Shaping a minibinder against a bacterial DUF4440 protein

A methionine on a loop, beside a helix bearing a tyrosine, a proline and a phenylalanine, marks the site on this bacterial DUF4440 domain-containing protein. The structures and outcomes below are model predictions, so experiments might show something different.

Target sequence: MRILAILLIASVCGISCSRSTDDFQPETIVALERGALDRWGKGDPQGFFDVMASDQTYFDPMTAKRIDGQDALKKYFAPFNGKIKIEKAEMIDPKVQRSGDLAVLTFNLVDYGAQVGDGPKTTARWNSTEVYQRLNGGWKIVHSHWSYVKPVLKEAGAN

Starting minibinder, 63 residues: MVEVKLEDEDLQAQYIPSDDPDFENNYLVVYIKGEGMFIVAVPKSVKRLVVRFEDGVLTVRKA

Folding the sequences together gives this model.
């Protein structure tokens, strides 16, 4: 049947338009990250695991190799369980870049009043890249990468 | 039983052991007055560390 070619062109055009009209808001991704950060700062790393995919991948400045999977990441964080206290975590200029079912969140982070166990309170400064994927109607982190903001070299002082 | 020598009075350090055999490192939390906190991975085999902060450069080395 020879008329099918014309009808198929129209059907393909209609299908491709539906994917651009979902109700995605970048603020949804930012809110997920903020919730995890708030729990982390109260010594509860489970806040991050609740928004991570089970097969997520992870890097930070202390990793020797990529950490694969939530079980390995829990073991990696275990030395710090219950030790992290942060008075305020400030996400600076969060940006979400989306393509289909993937959303990349980037931000700078300043942890004010950061403390490990009975250690001194201080500041920690981070750069973060979080890759979220929409899985079963919910967004989960599938990759997380953290690096330090380097110390600033002070100019030789005038008096 | 790790010894940590601090070569600057503006430094403090806190050693955090990891008991998981799948990871080759323990952690040193370094506090630098005016600069903040930095966590450094240190091999479990290292028994003595020297920490220095000079001219914007943090050095953590095996002694």
């Amino acid at each position: 049947m020879r008329i099918l070619a014309i009808l198929l062109i129209a059907s393909v055009c209609g299908i491709s338009c539906s994917r651009s009209t979902d109700d995605f808001q970048p603020e949804t991704i930012v809110a997920l990250e903020r919730g995890a950060l708030d729990r982390w700062g109260k010594g509860d790393p489970q806040g991050f695991f609740d928004v991570m995919a089970s097969d997520q991948t992870y890097f930070d400045p202390m990793t020797a190799k990529r950490i694969d999977g939530q079980d390995a990441l829990k073991k990696y964080f275990a030395p710090f369980n219950g030790k992290i206290k942060i008075e305020k975590a400030e996400m600076i200029d969060p940006k979400v870049q989306r393509s289909g079912d993937l959303a990349v969140l980037t931000f700078n982070l300043v942890d004010y009043g950061a403390q490990v166990g009975d250690g001194p309170k201080t500041t920690a400064r981070w750069n973060s890249t979080e890759v979220y994927q929409r899985l079963n109607g919910g967004w989960k982190i599938v990759h997380s990468h953290w690096s330090y903001v380097k110390p600033v070299l002070k100019e030789a002082g005038a008096n | 039983m790790v010894e940590v020598k601090l070569e600057d009075e503006d430094l403090q350090a806190q050693y955090i052991p990891s008991d998981d055999p799948d990871f080759e490192n323990n952690y040193l939390v370094v506090y630098i007055k005016g600069e903040g906190m930095f966590i450094v991975a240190v091999p479990k085999s290292v028994k003595r560390l020297v920490v220095r902060f000079e001219d914007g450069v943090l050095t953590v080395r095996k002694a």

Binder residues I16, Y27, I39 and A41 cover that hydrophobic patch, formed by target M62, Y76, P79 and F80. The binder's fourth strand also makes backbone hydrogen bonds with target T123, R125 and Y148. Each design mutates the parent sequence, meaning the best binder so far.

How does binding shift, if at all, with Q12→D, E35→R and F38→D? It is predicted to shift sharply downward. In the parent, Q12 on the second strand grazes target P120. On the fourth strand, E35 bonds through its backbone to target R125, and F38 rests against target Y148 and P151. The new design cannot be placed reliably, so its contacts are unknown, but putting a charge where a nonpolar ring sat is one plausible cost.

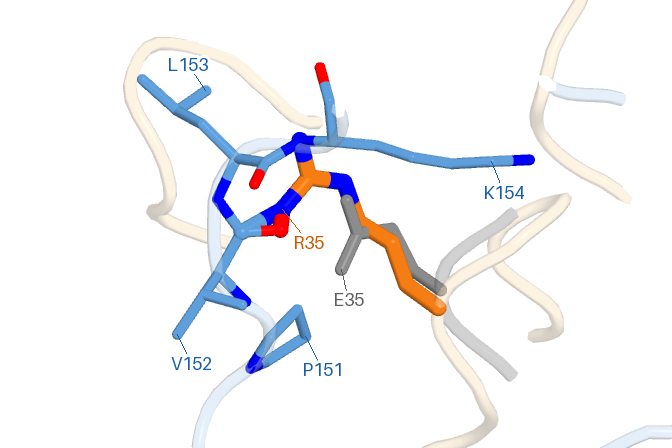
E35→R near target P151, V152, L153 and K154, with the old side chain gray, the new one orange and target residues blue. Throughout, dashed lines are the polar contacts of just the one model drawn; the discussion ignores those that don't recur across predictions.

Does the design with Y27→F and M37→L improve binding? Yes, it is a predicted improvement, and it becomes the parent sequence. On the third strand, F27 sheds the tyrosine hydroxyl and still meets target M62, Y76, P79 and F80, which may suit that largely nonpolar surface. On the fourth, L37 gives up target A114 and V116 but keeps T122 and the backbone pairing with T123. Binder Y31 gains a hydrogen bond to the target V116 backbone and contact with G119, while binder F23 loses target K75. Neither mutation can be credited alone.

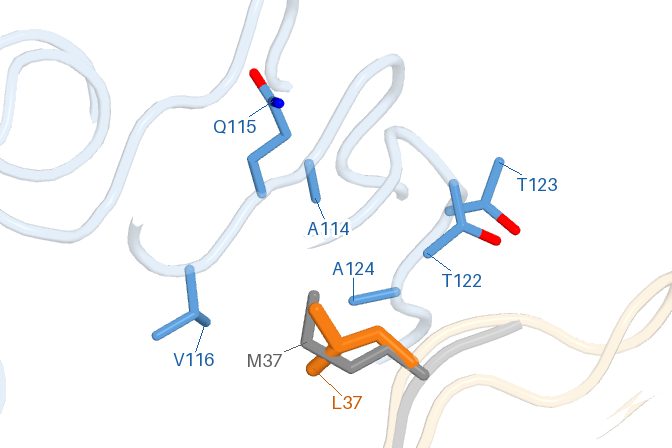
M37→L beside target A114, V116, T122 and T123.

What do S18→Q, V50→I and T59→S do to recognition of the target? Predicted recognition improves, and all three are carried forward. Loop residue S18 only brushes target P79, whereas the longer glutamine lies against it and hydrogen bonds to the backbone of target K75 and Y76. Binder F23 also regains target K75. Positions 50 and 59, on the fifth and sixth strands, have no lasting target contact before or after, so Q18 is the likeliest contributor, though it is not tested alone.

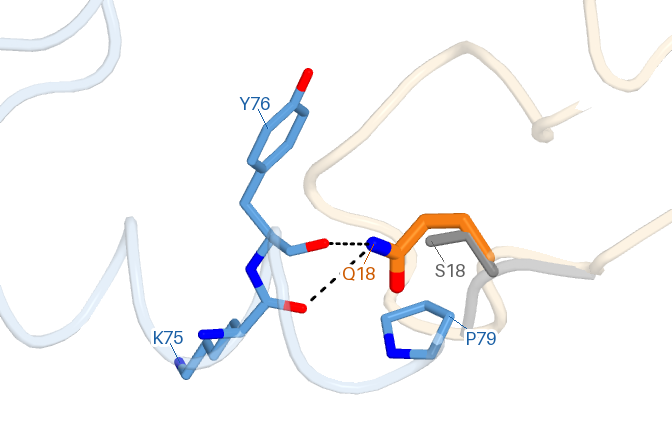
S18→Q beside target K75, Y76 and P79.

Is the design with I16→T, D22→E and F27→V predicted to improve on the parent sequence? No, it is a large step backward. On the second strand, T16 still meets target P79 and F80, but brings a hydroxyl to nonpolar neighbours. V27 no longer reaches target Y76, and loop position 22 stays peripheral. Binder D20, V29 and E35 lose contacts, while E24 and L37 gain some. Thinner coverage of the hydrophobic patch may explain the decline.

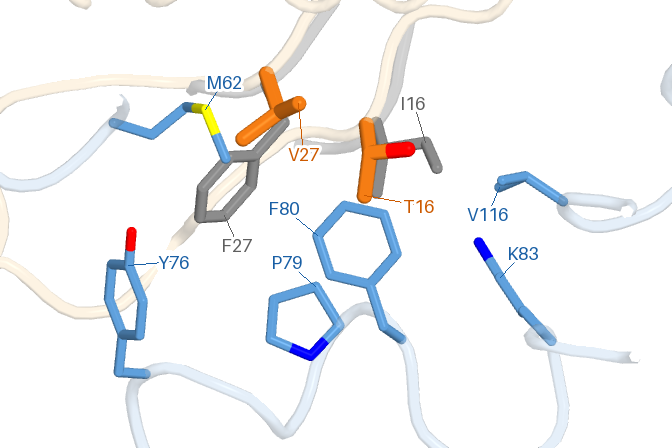
F27→V and I16→T among target M62, Y76, P79 and F80.

Does binding shift with D10→N and Q12→K? No appreciable shift is predicted, and the parent stays. Loop position 10 makes no steady contact with the target in either form. Q12, which in this parent rests on target P120, becomes a lysine that only skims it, suggesting that this contact contributes little.

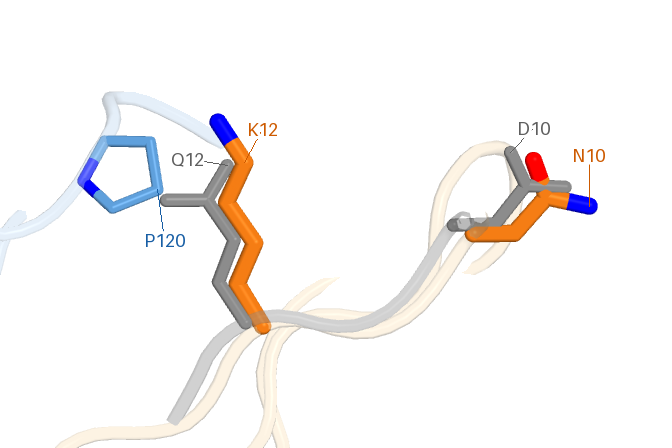
Q12→K and D10→N, shown with target P120.

Do V40→Y and A41→E make for better binding? No, the prediction is a severe regression. In the parent's fourth strand, A41 sits against target M62 and V40 just reaches it. Neither replacement holds a target contact, and the binder adopts a different pose. A carboxylate is probably unwelcome beside the methionine, though the bulky tyrosine could also be responsible.

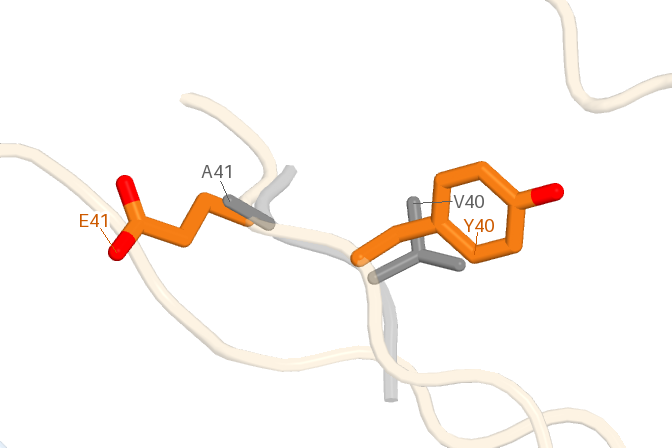
A41→E and V40→Y, with the old binder laid onto the new pose.

How do F27→Q and D55→Q affect recognition? Modelled recognition suffers. Q27 keeps target M62 and F80 and hydrogen bonds to Y76, while loop position 55 remains at the fringe, near target L153. The new bond apparently does not repay the loss of an aromatic ring on a hydrophobic surface, although the two mutations are not separated.

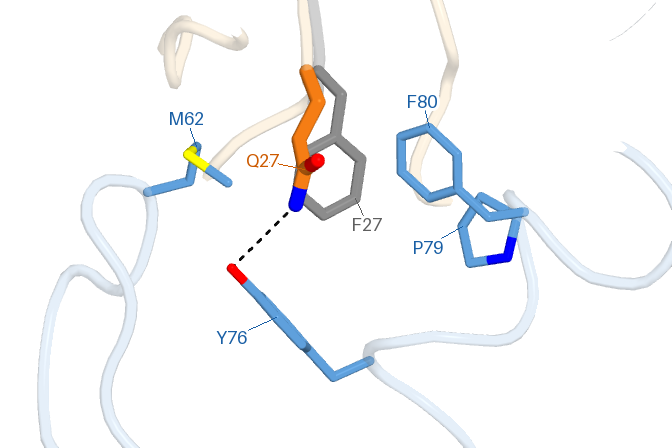
F27→Q among target M62, Y76, P79 and F80.

Would F27→M with F38→T be expected to beat the parent sequence? No, the design is predicted to fall far behind. M27 reaches the same target residues as F27, though a flexible chain may fit them less snugly than a ring. The small, polar T38 keeps target Y148 but loses P151, and binder Y31 loses target G119. New contacts from binder E35 and L37 seem not to compensate.

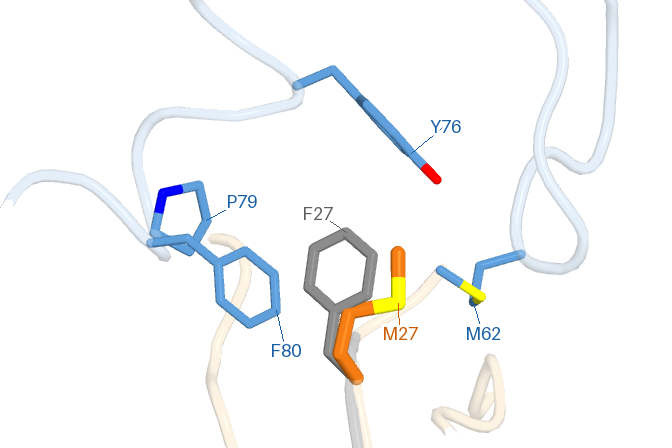
F27→M among target M62, Y76, P79 and F80.

Which way, if any, does binding move with F27→W and L37→F? Computed binding moves steeply downward. Both larger side chains touch more of the target: W27 adds P79, and F37 adds A114, V116 and A124. However, the backbone bonds from binder position 37 to target T123 and from binder E35 to target R125 disappear. The extra bulk may prise the paired strands apart, so more contact need not mean a better fit.

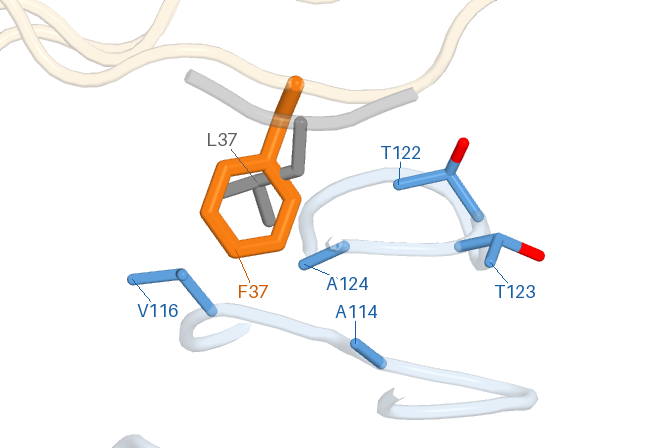
L37→F beside target A114, V116, T122, T123 and A124.

Is binding improved by E35→R and A41→V? No, a regression is predicted. In this parent, E35 forms a salt bridge with target K154 as well as its backbone bond to R125. Arginine makes neither and lies against target L153 instead, while V41 keeps the contact with target M62. Reversing the charge beside a lysine is the more likely cause.

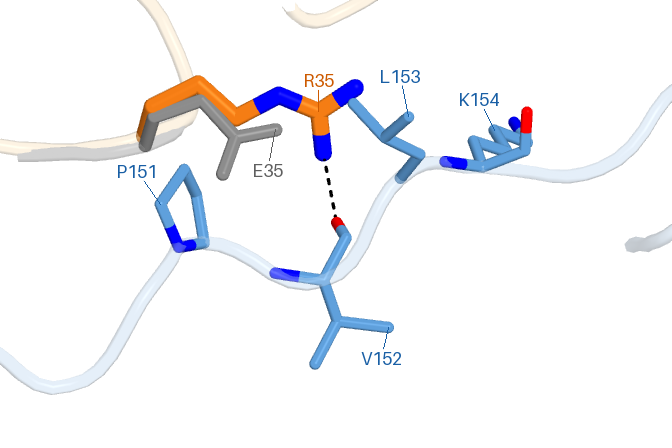
E35→R near target P151, V152, L153 and K154.

What happens to recognition with I16→G, E35→K and F38→Y? It is predicted to suffer badly. No dependable pose emerges, so only the parent's contacts offer clues. Glycine removes the side chain covering target P79 and F80, lysine puts a like charge near target K154, and tyrosine adds a hydroxyl by target Y148 and P151. Any of these could contribute.

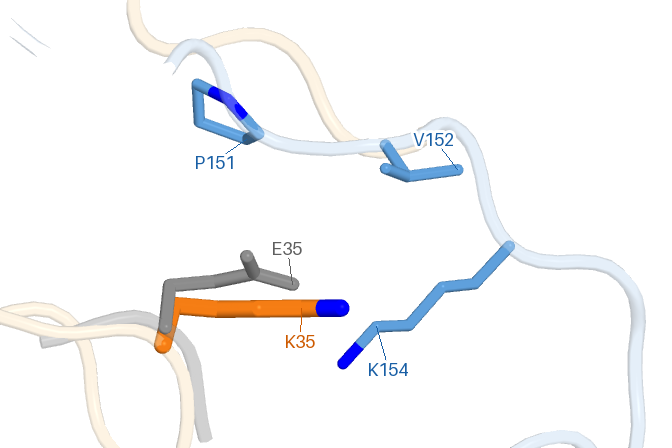
E35→K laid onto the earlier design's pose, near target P151, V152 and K154.

Are F23→N and F38→Y predicted to improve on the parent sequence? No, they are a step backward. Loop residue F23 lies across target K75 and Y76, whereas the small, polar asparagine only grazes Y76. Y38 retains target Y148 and P151. The contacts point to the lost ring at position 23, without ruling out a cost from the hydroxyl at 38.

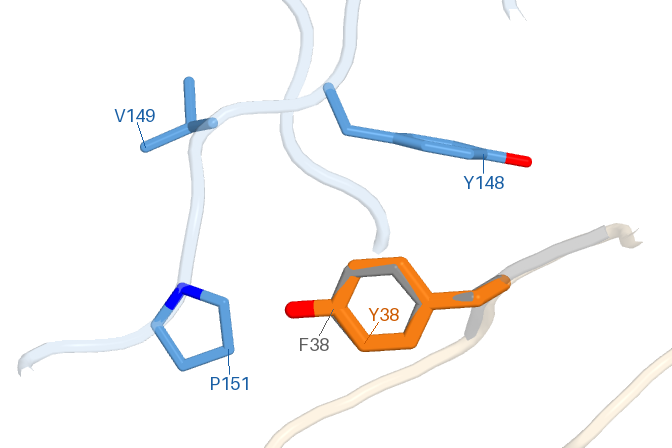
F38→Y beside target Y148, V149 and P151.

How does binding respond to D10→N, E24→P and N26→S? Predicted binding stays about level, and the mutations are not kept. Loop position 10 and third-strand position 26 have no stable target contact either way. In the loop, P24 picks up target A64, which the glutamate does not hold, but this small nonpolar contact brings no evident benefit.

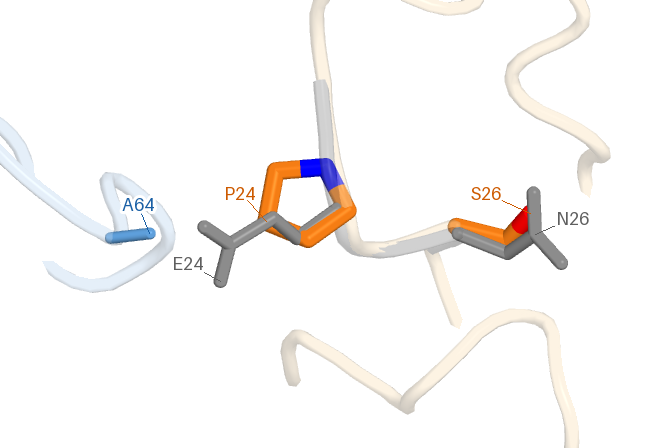
E24→P and N26→S, shown with target A64.

Does the design with Q12→K, N26→S and L49→V bind better? No, modelled binding is neither better nor worse, so the parent stands. K12 again loosens the contact with target P120, and binder E35 gains target P151. Position 26 and fifth-strand position 49 do not engage the target, which probably explains their tolerance.

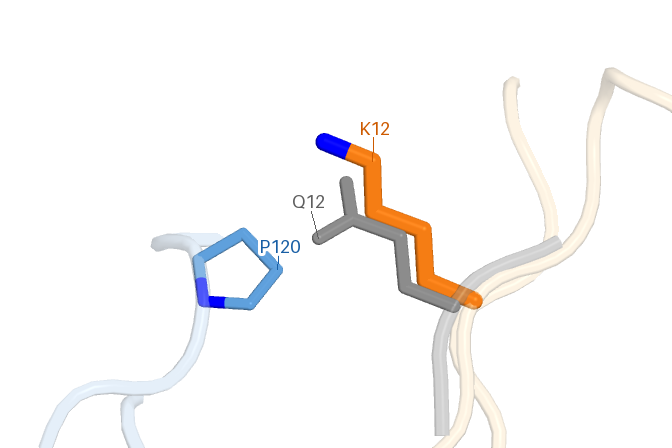
Q12→K beside target P120.

How well is the target recognised after F38→L, I39→T and G56→V? Predicted recognition is far poorer. L38 holds target Y148 but loses P151. Next along the fourth strand, T39 keeps its backbone bond to target Y148 and its contact with M62, but loses F80. Loop position 56 stays marginal. Backbone bonding seems insufficient without the nonpolar side chains that reach out around it.

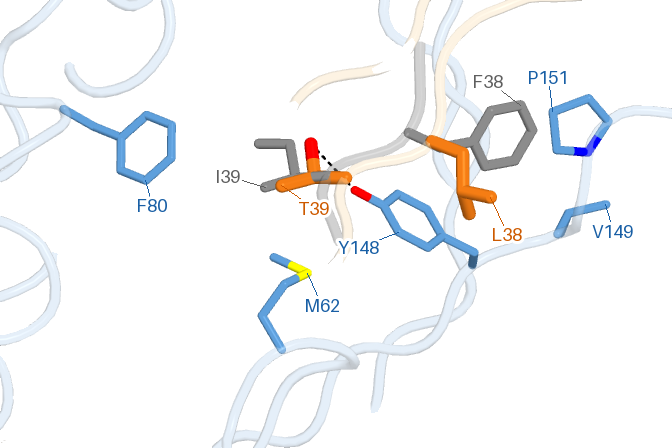
I39→T and F38→L among target M62, F80, Y148 and P151.

Compared with the parent sequence, are F23→V and Y31→F an expected gain? No, they are a large predicted setback. V23 still touches target K75 and Y76, with a smaller side chain. On the third strand, F31 keeps target P120 and T122 but loses G119 and the hydrogen bond to the V116 backbone. The backbone bonds of binder E35 and L37 also vanish. The tyrosine hydroxyl may help hold this edge in place, though V23 could share the blame.

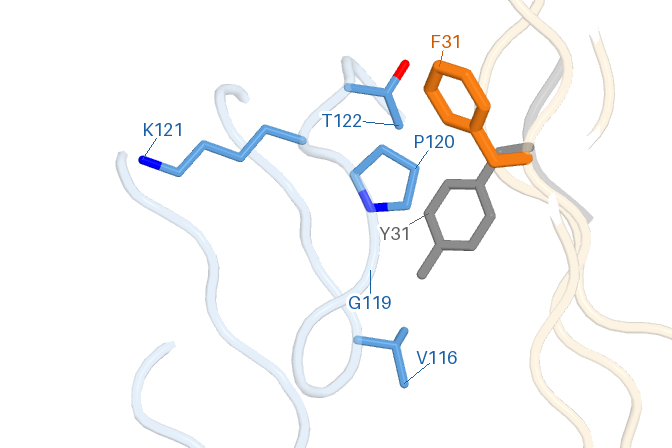
Y31→F beside target V116, G119, P120 and T122.

Is there a shift in binding with Q14→N and Y31→L? Yes, a large downward one is predicted. In the parent, second-strand Q14 and third-strand Y31 both hydrogen bond to the target V116 backbone. Asparagine, a carbon shorter, merely brushes V116 and G119, while leucine keeps target P120 and T122 but has no polar group to offer. Both bonds are lost, suggesting that reach matters here as well as polarity.

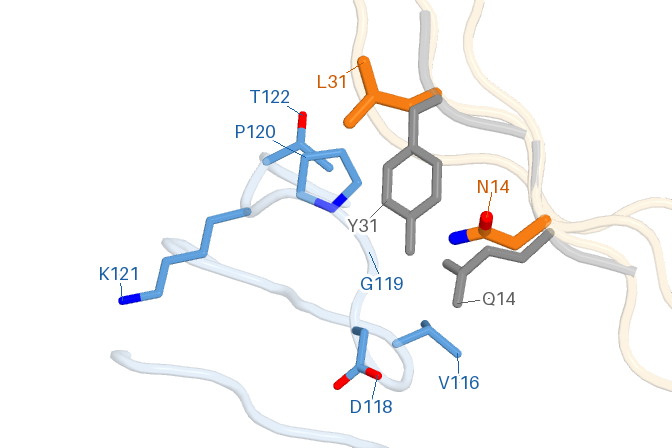
Y31→L and Q14→N near target V116, G119, P120 and T122.

Do Q14→D, F27→L and I39→V represent an improvement in binding? No, they give a major computed regression. D14, shorter than glutamine and lacking its side-chain donor, loses the bond to target V116. L27 keeps target M62 and F80 but not Y76, and binder E35 loses its bond to target R125. V39 preserves the isoleucine's contacts, so the other two mutations are the likelier causes.

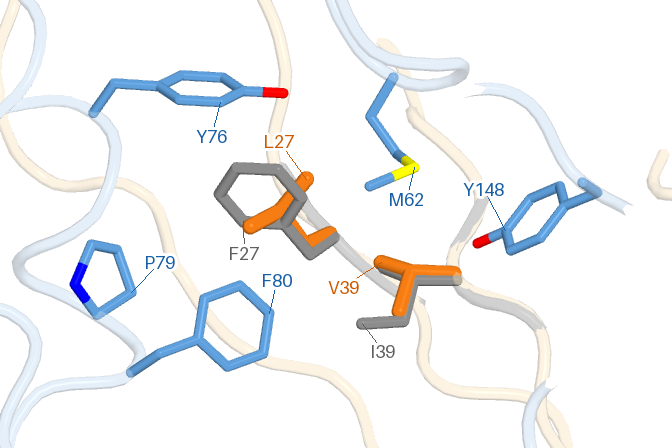
F27→L and I39→V among target M62, Y76, F80 and Y148.

The best design overall carries S18→Q, Y27→F, M37→L, V50→I and T59→S. It is predicted to bind far better than the start, and its interface is modelled with confidence.

Final sequence: MVEVKLEDEDLQAQYIPQDDPDFENNFLVVYIKGEGLFIVAVPKSVKRLIVRFEDGVLSVRKA

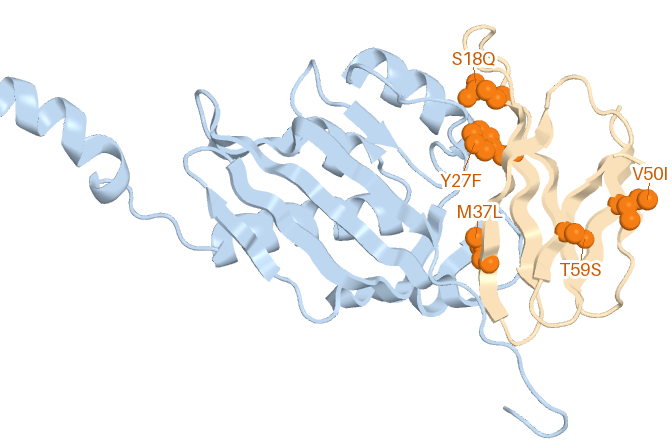
The final complex, with the target pale blue, the binder pale orange and side chains that differ from the start as orange spheres.

Because the mutations come in groups, the preferences at single positions are inferences. Over target M62, Y76, P79 and F80, the predictions favor a close nonpolar cover from binder I16, F27, I39 and a small A41. Along the target helix they favor an aromatic F23 and a Q18 long enough to bond to the backbone. At target V116 they favor the hydrogen bonds of binder Q14 and Y31. On the binder's fourth strand, they favor an acidic E35 facing target K154, a moderately sized L37 that allows pairing with target T123, and an F38 spanning target Y148 and P151.

Binder positions 10, 12, 24, 26 and 49 tolerate the changes tried. The predictions argue against positive charge at 35, acid at 38 or 41, smaller or polar replacements in the hydrophobic cover, extra bulk at 27 and 37 together, and side chains at 14 and 31 that cannot bond to the target's backbone.